Target, a DUF6968 domain-containing protein from Actinomycetes: MATTDELGETVAERLLEAVAPDGTRTPVTVRLGRPRPDDSSAHGDWCCPCRIVGLGEDIVTVAFGVDSLQALLLGVYKVRLTLEERARAAGVRLEWLERMDLALEVVPVPRDLEATDTPTADGLPAGLPRPPVAPGSA

Starting design, a 63-residue minibinder: VSFLELDNPSVFRRHSPEERAAALERALDEDPDIVSTAEGRFALYVATHEYGEPELAEIVRRR

The two are predicted to dock like this:
Amino acid sequence: MATTDELGETVAERLLEAVAPDGTRTPVTVRLGRPRPDDSSAHGDWCCPCRIVGLGEDIVTVAFGVDSLQALLLGVYKVRLTLEERARAAGVRLEWLERMDLALEVVPVPRDLEATDTPTADGLPAGLPRPPVAPGSA
Amino acid sequence: VSFLELDNPSVFRRHSPEERAAALERALDEDPDIVSTAEGRFALYVATHEYGEPELAEIVRRR
């Protein structure tokens, strides 16, 4: 993937803080790059580069989608999952605007793949994580 | 095919449902915790929900 390690133009950014058990606060920056066509796709798919700075490894990863919007929305979701994993691994809590809720919830994108045997549009799978229903601290 | 590549729609489309299921089974055999990692959770969500293959979620539930 010749260009997947480049963020390119930043189109969205969020500044978070990682809060260690001793109270130390360090900045964590999330950046989403401009979605771009995936040159390796024969079907006009897109990718959205994502970068997290200040928590774990500073690399650019991509989320894919069948259009630029799906790639962007999945990029937000990928960032959310990555932040959760890295915060747990580092033993820190993440805050946005002094809140524990990072406001990175992404609703499912209902679009099916281009395949002719399209699954139903209600594709909420059993057993997958659903939007959290429990309060994080309660 | 690698399970973690199934979030890429070009990769997803190139394989049959059986091949995608086998990729997940192999990944779980190699690392039972793969679906708890960020990459594994992401790939599973995208393949099942965005690409409409809930059978992959059933594989995880059975294990």

The site spanned a target helix running through Gln70, Leu74, Tyr77, Lys78, Leu81 and Glu85, a strand carrying Phe64, and nearby loops with Ser41, His43 and Asp45. The binder's third helix lay along that target helix using Ala38, Arg41, Phe42, Tyr45, Val46 and Glu50, while binder residues Asn8, Pro9, Ser10 and Arg13 met the strand and loops. All structures and changes in binding here came from computation, not experiment.

In trial 1, with E50M and E58H, the predicted association seemed to deteriorate. Binder Glu50 had hydrogen-bonded to target Gln70 while resting against Leu74. Methionine touched both and reached Val109, but gave up the hydrogen bond, and the binder shifted enough to take its Val46 off Leu74. Position 58 had no stable contact either way, so position 50 was the likelier cause.

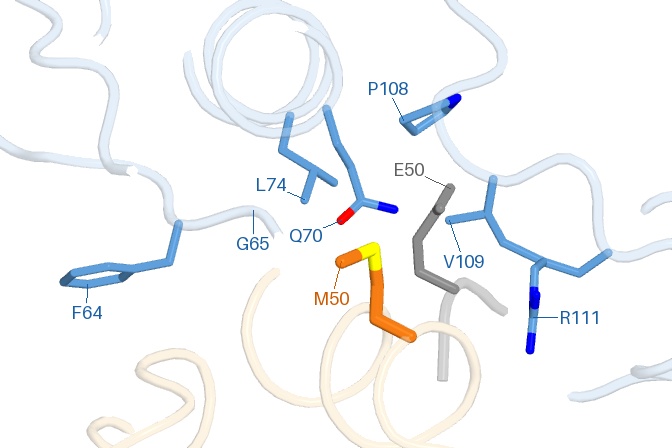
E50M beside target Gln70, Leu74 and Val109, with the old side chain gray, the new one orange and target residues blue. Each close-up shows one of several predicted models, with close polar atoms joined by dashes; the description keeps to bonds found in a majority of the models.

Trial 2 tried A38Y and V46A, and predicted affinity fell sharply. Binder Ala38 had sat against target Leu81, Thr82 and Glu85, with a backbone hydrogen bond to Glu85. Tyrosine kept those neighbors but lost the bond, perhaps because its ring held the helix away. Alanine at 46 also no longer reached target Leu74, so either edit could have been responsible.

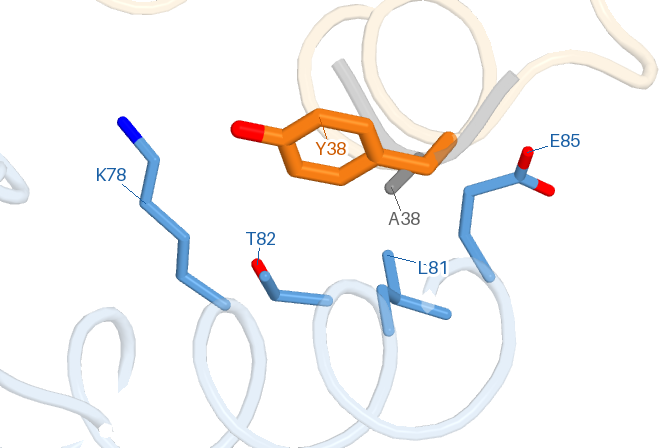
A38Y with target Leu81, Thr82 and Glu85.

Computationally, the trial 3 binder, carrying E50F and R61E, bound less favorably than the current lead, still the starting design. Phe50 touched target Gln70, Leu74 and Pro108, but its ring could not replace the hydrogen bond to Gln70. Binder position 61 made no lasting contact before or after.

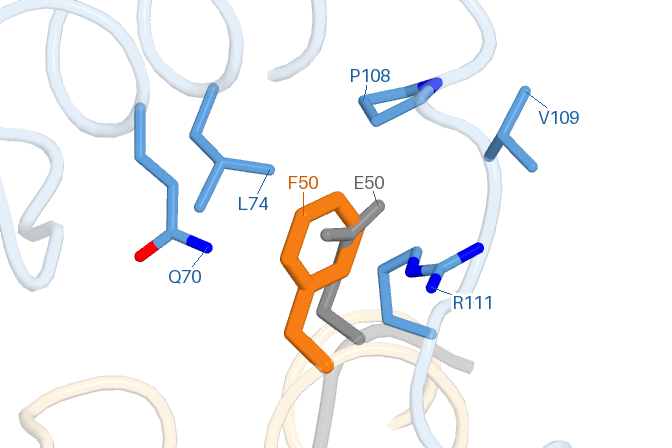
E50F with target Gln70, Leu74 and Pro108.

Trial 4 was A47L, and predicted binding improved. Neither alanine nor leucine at this third-helix position had a stable target contact, so the contacts did not explain the gain. The binder did settle differently, and leucine may have altered its internal packing. A47L was carried forward.

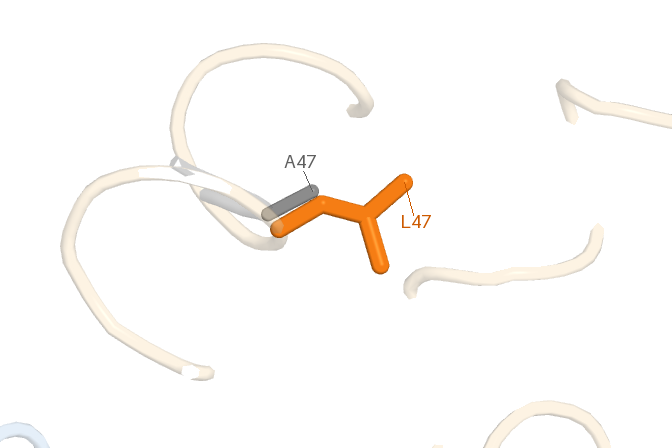
A47L, with no target residue close enough to be drawn.

For trial 5, the modeled complex suggested that E50M with Y51H loosened binding relative to the current lead. Met50 again traded the hydrogen bond with target Gln70 for contact with Val109, and binder Val46 again left Leu74. Histidine at 51 also lost the contact that tyrosine had made with target Pro135.

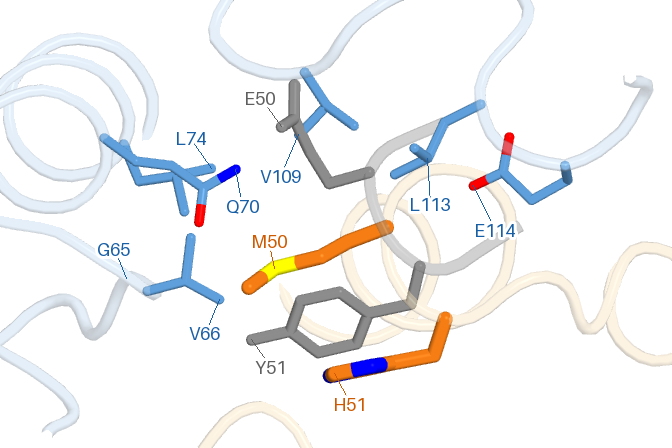
E50M and Y51H with target Gln70, Leu74 and Val109.

In trial 6, the binder bearing P9N and F42S was predicted to underperform the current lead by a wide margin. Binder Pro9 had rested on target Asp45, Phe64 and Pro135, and Phe42 had nestled among Leu74, Tyr77, Lys78 and Leu81. The variant could not be placed reliably, leaving no new contacts to interpret. Swapping rings for small polar side chains plausibly removed nonpolar burial from both patches at once.

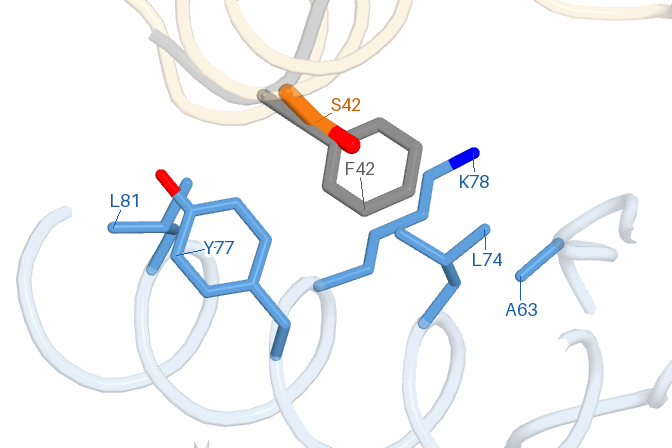
F42S with target Leu74, Tyr77, Lys78 and Leu81.

With E50D alone in trial 7, the modeled association seemed to deteriorate badly. Aspartate kept the charge but was one methylene shorter. It lost the hydrogen bond to target Gln70 and only grazed that residue, Leu74, Pro108 and Val109, while the binder moved. Glutamate's reach appeared to matter, since negative charge alone was not enough.

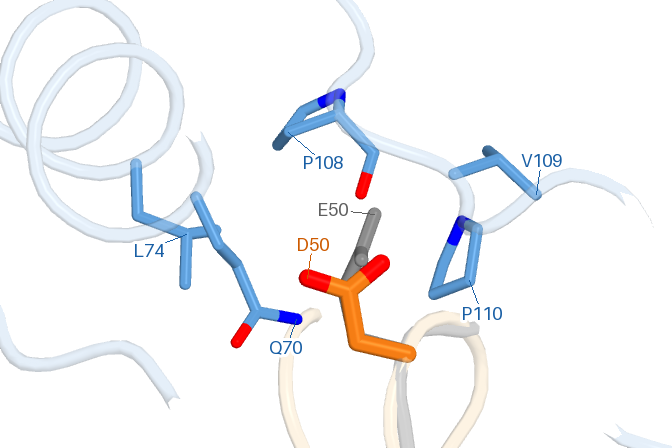
E50D with target Gln70, Leu74 and Pro108, the old binder overlaid on the new pose.

When the binder carried P9S and A38R in trial 8, its expected affinity dropped steeply. No trustworthy placement emerged. Serine removed the proline ring from target Phe64, and arginine put a long side chain where alanine had fitted closely against target Leu81 and Glu85. Any attraction to Glu85 apparently did not compensate, though the two edits could not be judged separately.

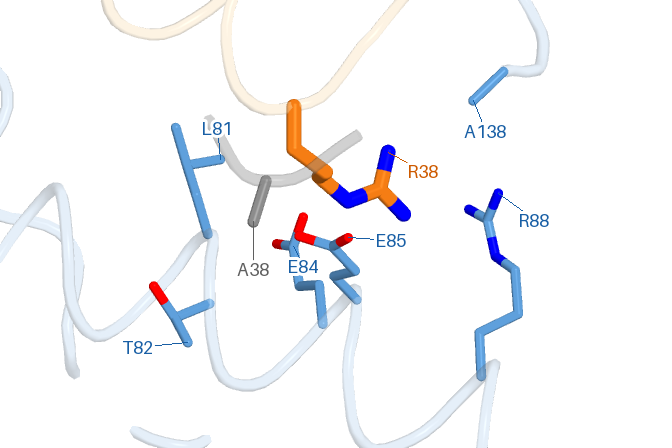
A38R with target Leu81, Glu84 and Glu85.

Trial 9 combined R41D and E50Y, and computationally it bound far less favorably than the current lead. Binder Arg41 had formed a salt bridge with target Glu84 while lying near the like-charged Arg80; aspartate kept only the contact with Leu81. Tyr50 hydrogen-bonded to the backbone of target Pro108 instead of to Gln70. The binder moved, and its Tyr45 and Val46 both came off Leu74, which may have cost more than the new bond supplied.

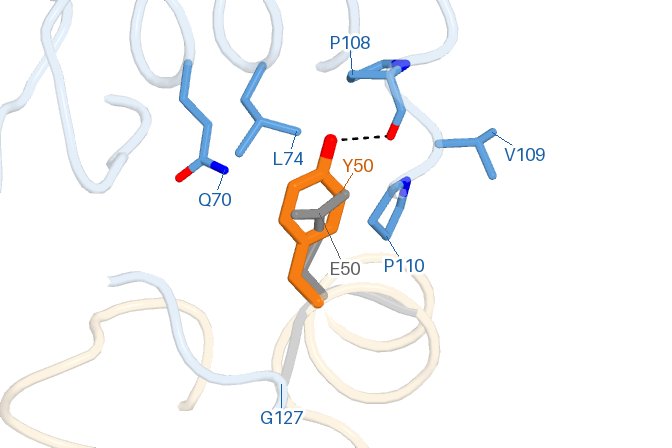
E50Y with target Gln70, Leu74, Pro108 and Pro110, the old binder overlaid on the new pose.

Trial 10 brought T48V and P54E, and computed binding improved over the current lead. Binder Glu54, in the fourth helix, formed a salt bridge with target Arg130 where proline had made no stable contact. Position 48 had none with either side chain. The bridge was one possible explanation, and a change within the binder's own fold was another. Both edits were kept.

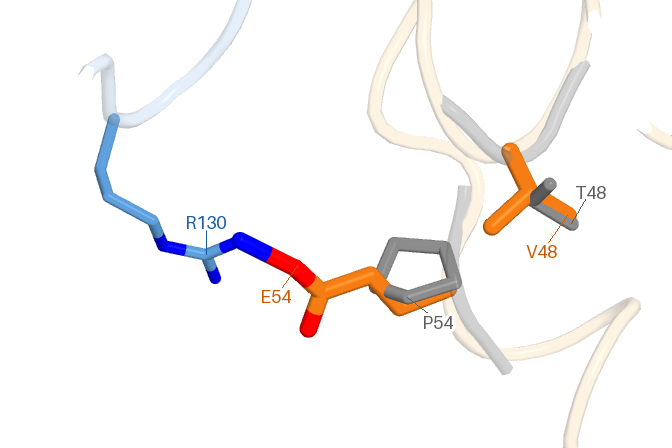
P54E and T48V with target Arg130.

In trial 11, the model suggested that E54D left binding about unchanged. The shorter aspartate lost the salt bridge to target Arg130, which argued against that bridge being the main source of the previous gain. Val48, the removal of proline or simply an acidic residue here may have mattered more. The current lead kept Glu54.

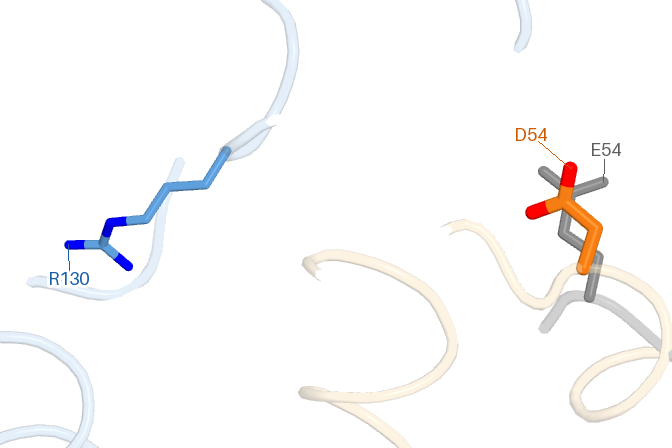
E54D with target Arg130.

The trial 12 binder, bearing only A38G, fell far behind the current lead in the prediction. Without the methyl group, position 38 hardly met target Leu81 and Glu85, and its backbone hydrogen bond disappeared. The Pro9 contact with target Val66 and the Glu54 bridge to Arg130 went too. Glycine also tends to destabilize helices. Together with the tyrosine and arginine variants, this suggested a spot suited to a small side chain that still supports the helix.

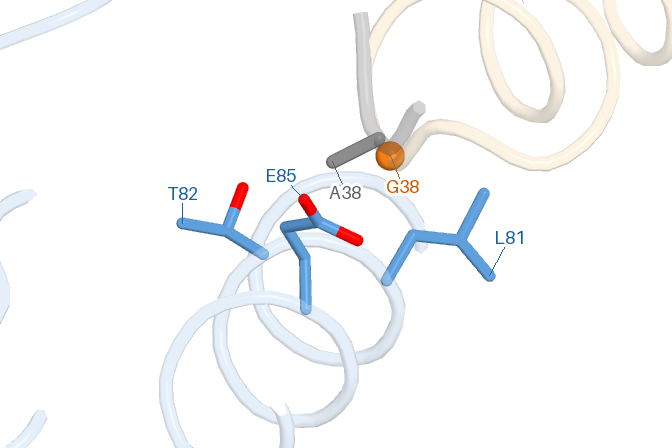
A38G with target Leu81, Thr82 and Glu85.

With R41E and H49Y in trial 13, the predicted association seemed to improve. Binder Glu41 kept the contact with target Leu81 and gave up the Glu84 salt bridge, but no longer placed a positive charge near Arg80 and Arg88. Tyr49 reached target Pro108, which histidine had not stably touched. Less repulsion and the new ring contact could each have helped. Since Asp41 had also removed the positive charge, the loss in trial 9 may have come from Tyr50 or from aspartate's shorter reach. Both edits joined the current lead.

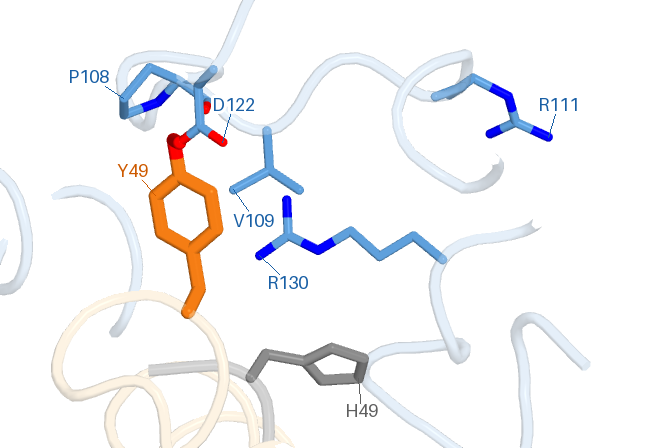
H49Y with target Pro108, Val109 and Arg111.

Trial 14 introduced E50R and E53D, and expected affinity fell. Arginine can form hydrogen bonds, yet binder Arg50 made none to target Gln70 and only brushed it, Leu74 and Pro108. Binder loop position 53 had no stable contact in either form, again pointing toward the loss of Glu50.

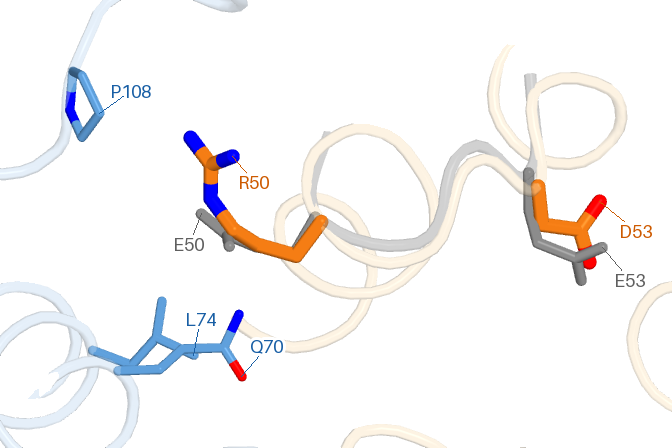
E50R and E53D with target Gln70, Leu74 and Pro108.

Computationally, the trial 15 binder with D7R and E39R bound much less favorably than the current lead. Binder Arg7 lay more fully against target Phe64 than aspartate had, but brought its positive charge close to Lys78. Arg39 made only glancing contact with target Glu85. The binder shifted, separating its Pro9 from Val66 and breaking its Ser10 hydrogen bond to Ser41, so repulsion may have disturbed the first-helix patch.

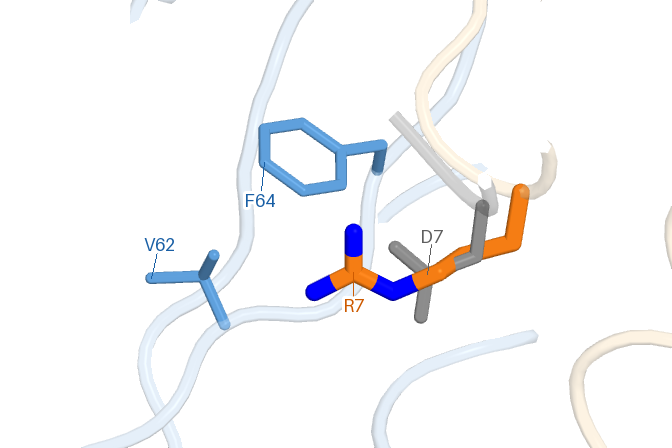
D7R with target Val62 and Phe64.

Trial 16 paired L44M with Y45K, and modeled binding deteriorated. Binder Tyr45 had covered target Leu74, Tyr77 and Val107. Lysine touched Tyr77 and Pro108 instead, and in the altered placement binder Glu50 also left Leu74. A flexible, charged chain was probably a poor substitute for a ring on this largely nonpolar surface. Position 44 had no stable target contact, although an effect on the fold could not be excluded.

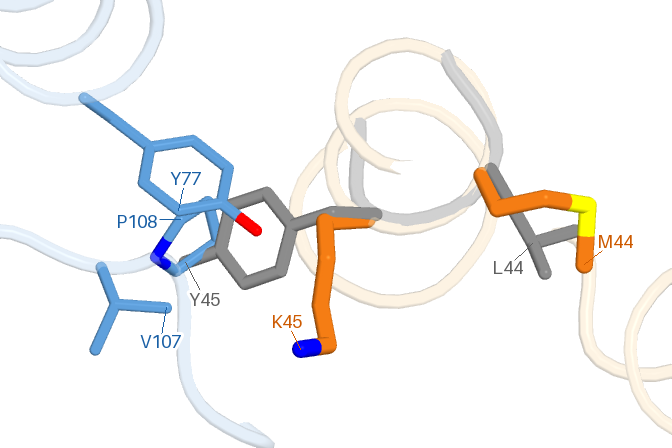
Y45K and L44M with target Tyr77, Val107 and Pro108, the old binder overlaid on the new pose.

For trial 17, the modeled complex suggested that R13Q greatly loosened binding. Binder Arg13 had lain against target His43 and formed a salt bridge with Asp45. Neutral glutamine hydrogen-bonded to His43 and touched Pro135, but the bridge was gone. Binder Ser10 switched its hydrogen bonds from target Ser41 and Asp45 to Ser40, and Pro9 left Val66. The charge pair therefore seemed to hold this whole patch in position.

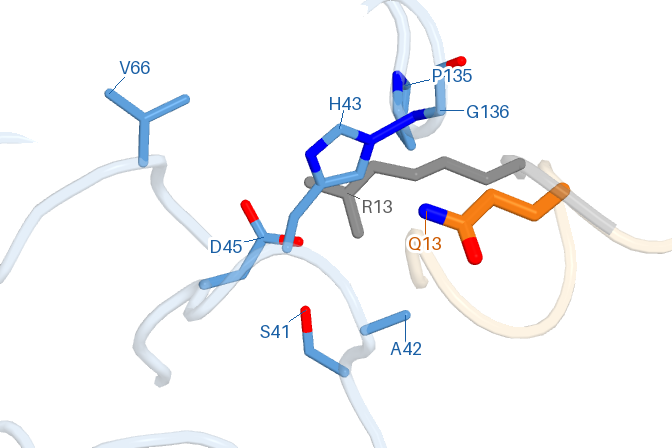
R13Q with target Ser41, His43, Asp45 and Pro135.

The best design overall came from trial 13 and carried R41E, A47L, T48V, H49Y and P54E. It was predicted to bind far better than the start, with a confidently modeled interface, although the Glu54 bridge to target Arg130 was not among its final contacts.

Final sequence: VSFLELDNPSVFRRHSPEERAAALERALDEDPDIVSTAEGEFALYVLVYEYGEEELAEIVRRR

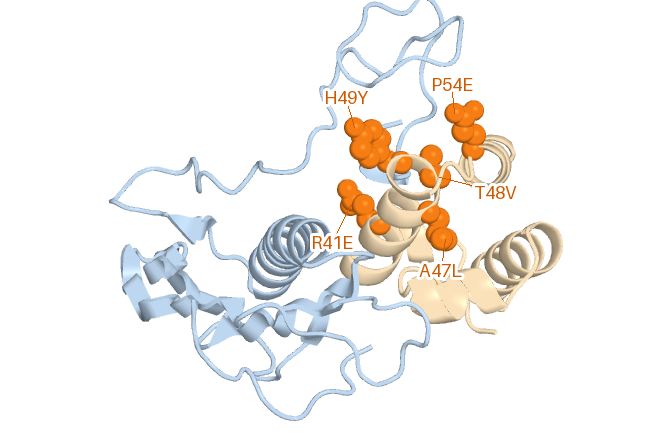
The whole final complex, with the target pale blue, the binder pale orange and side chains that differ from the start as orange spheres.

For this target, the predictions favored a binder that held both patches. On the binder's first helix, that meant arginine at 13 for target Asp45, with Ser10 hydrogen-bonding beside it and Pro9 against Phe64 and Val66. On the third, it meant alanine at 38 against Leu81 and Glu85, and a full-length glutamate at 50 for Gln70. Between them, Phe42, Tyr45 and Val46 covered the nonpolar surface around target Leu74 and Tyr77, though these, like Pro9, were only changed alongside other edits. The predictions also favored Leu47, Glu41 together with Tyr49, and Val48 together with an acidic residue at 54.

The clearest things to avoid, going by single-edit predictions, were glycine at 38, aspartate at 50 and glutamine at 13. Paired edits also argued against bulk at 38, the other replacements tried at 50, small polar or charged substitutes for the interface rings, and positive charge near target Lys78. New contacts were a poor guide when they came at the expense of these anchors.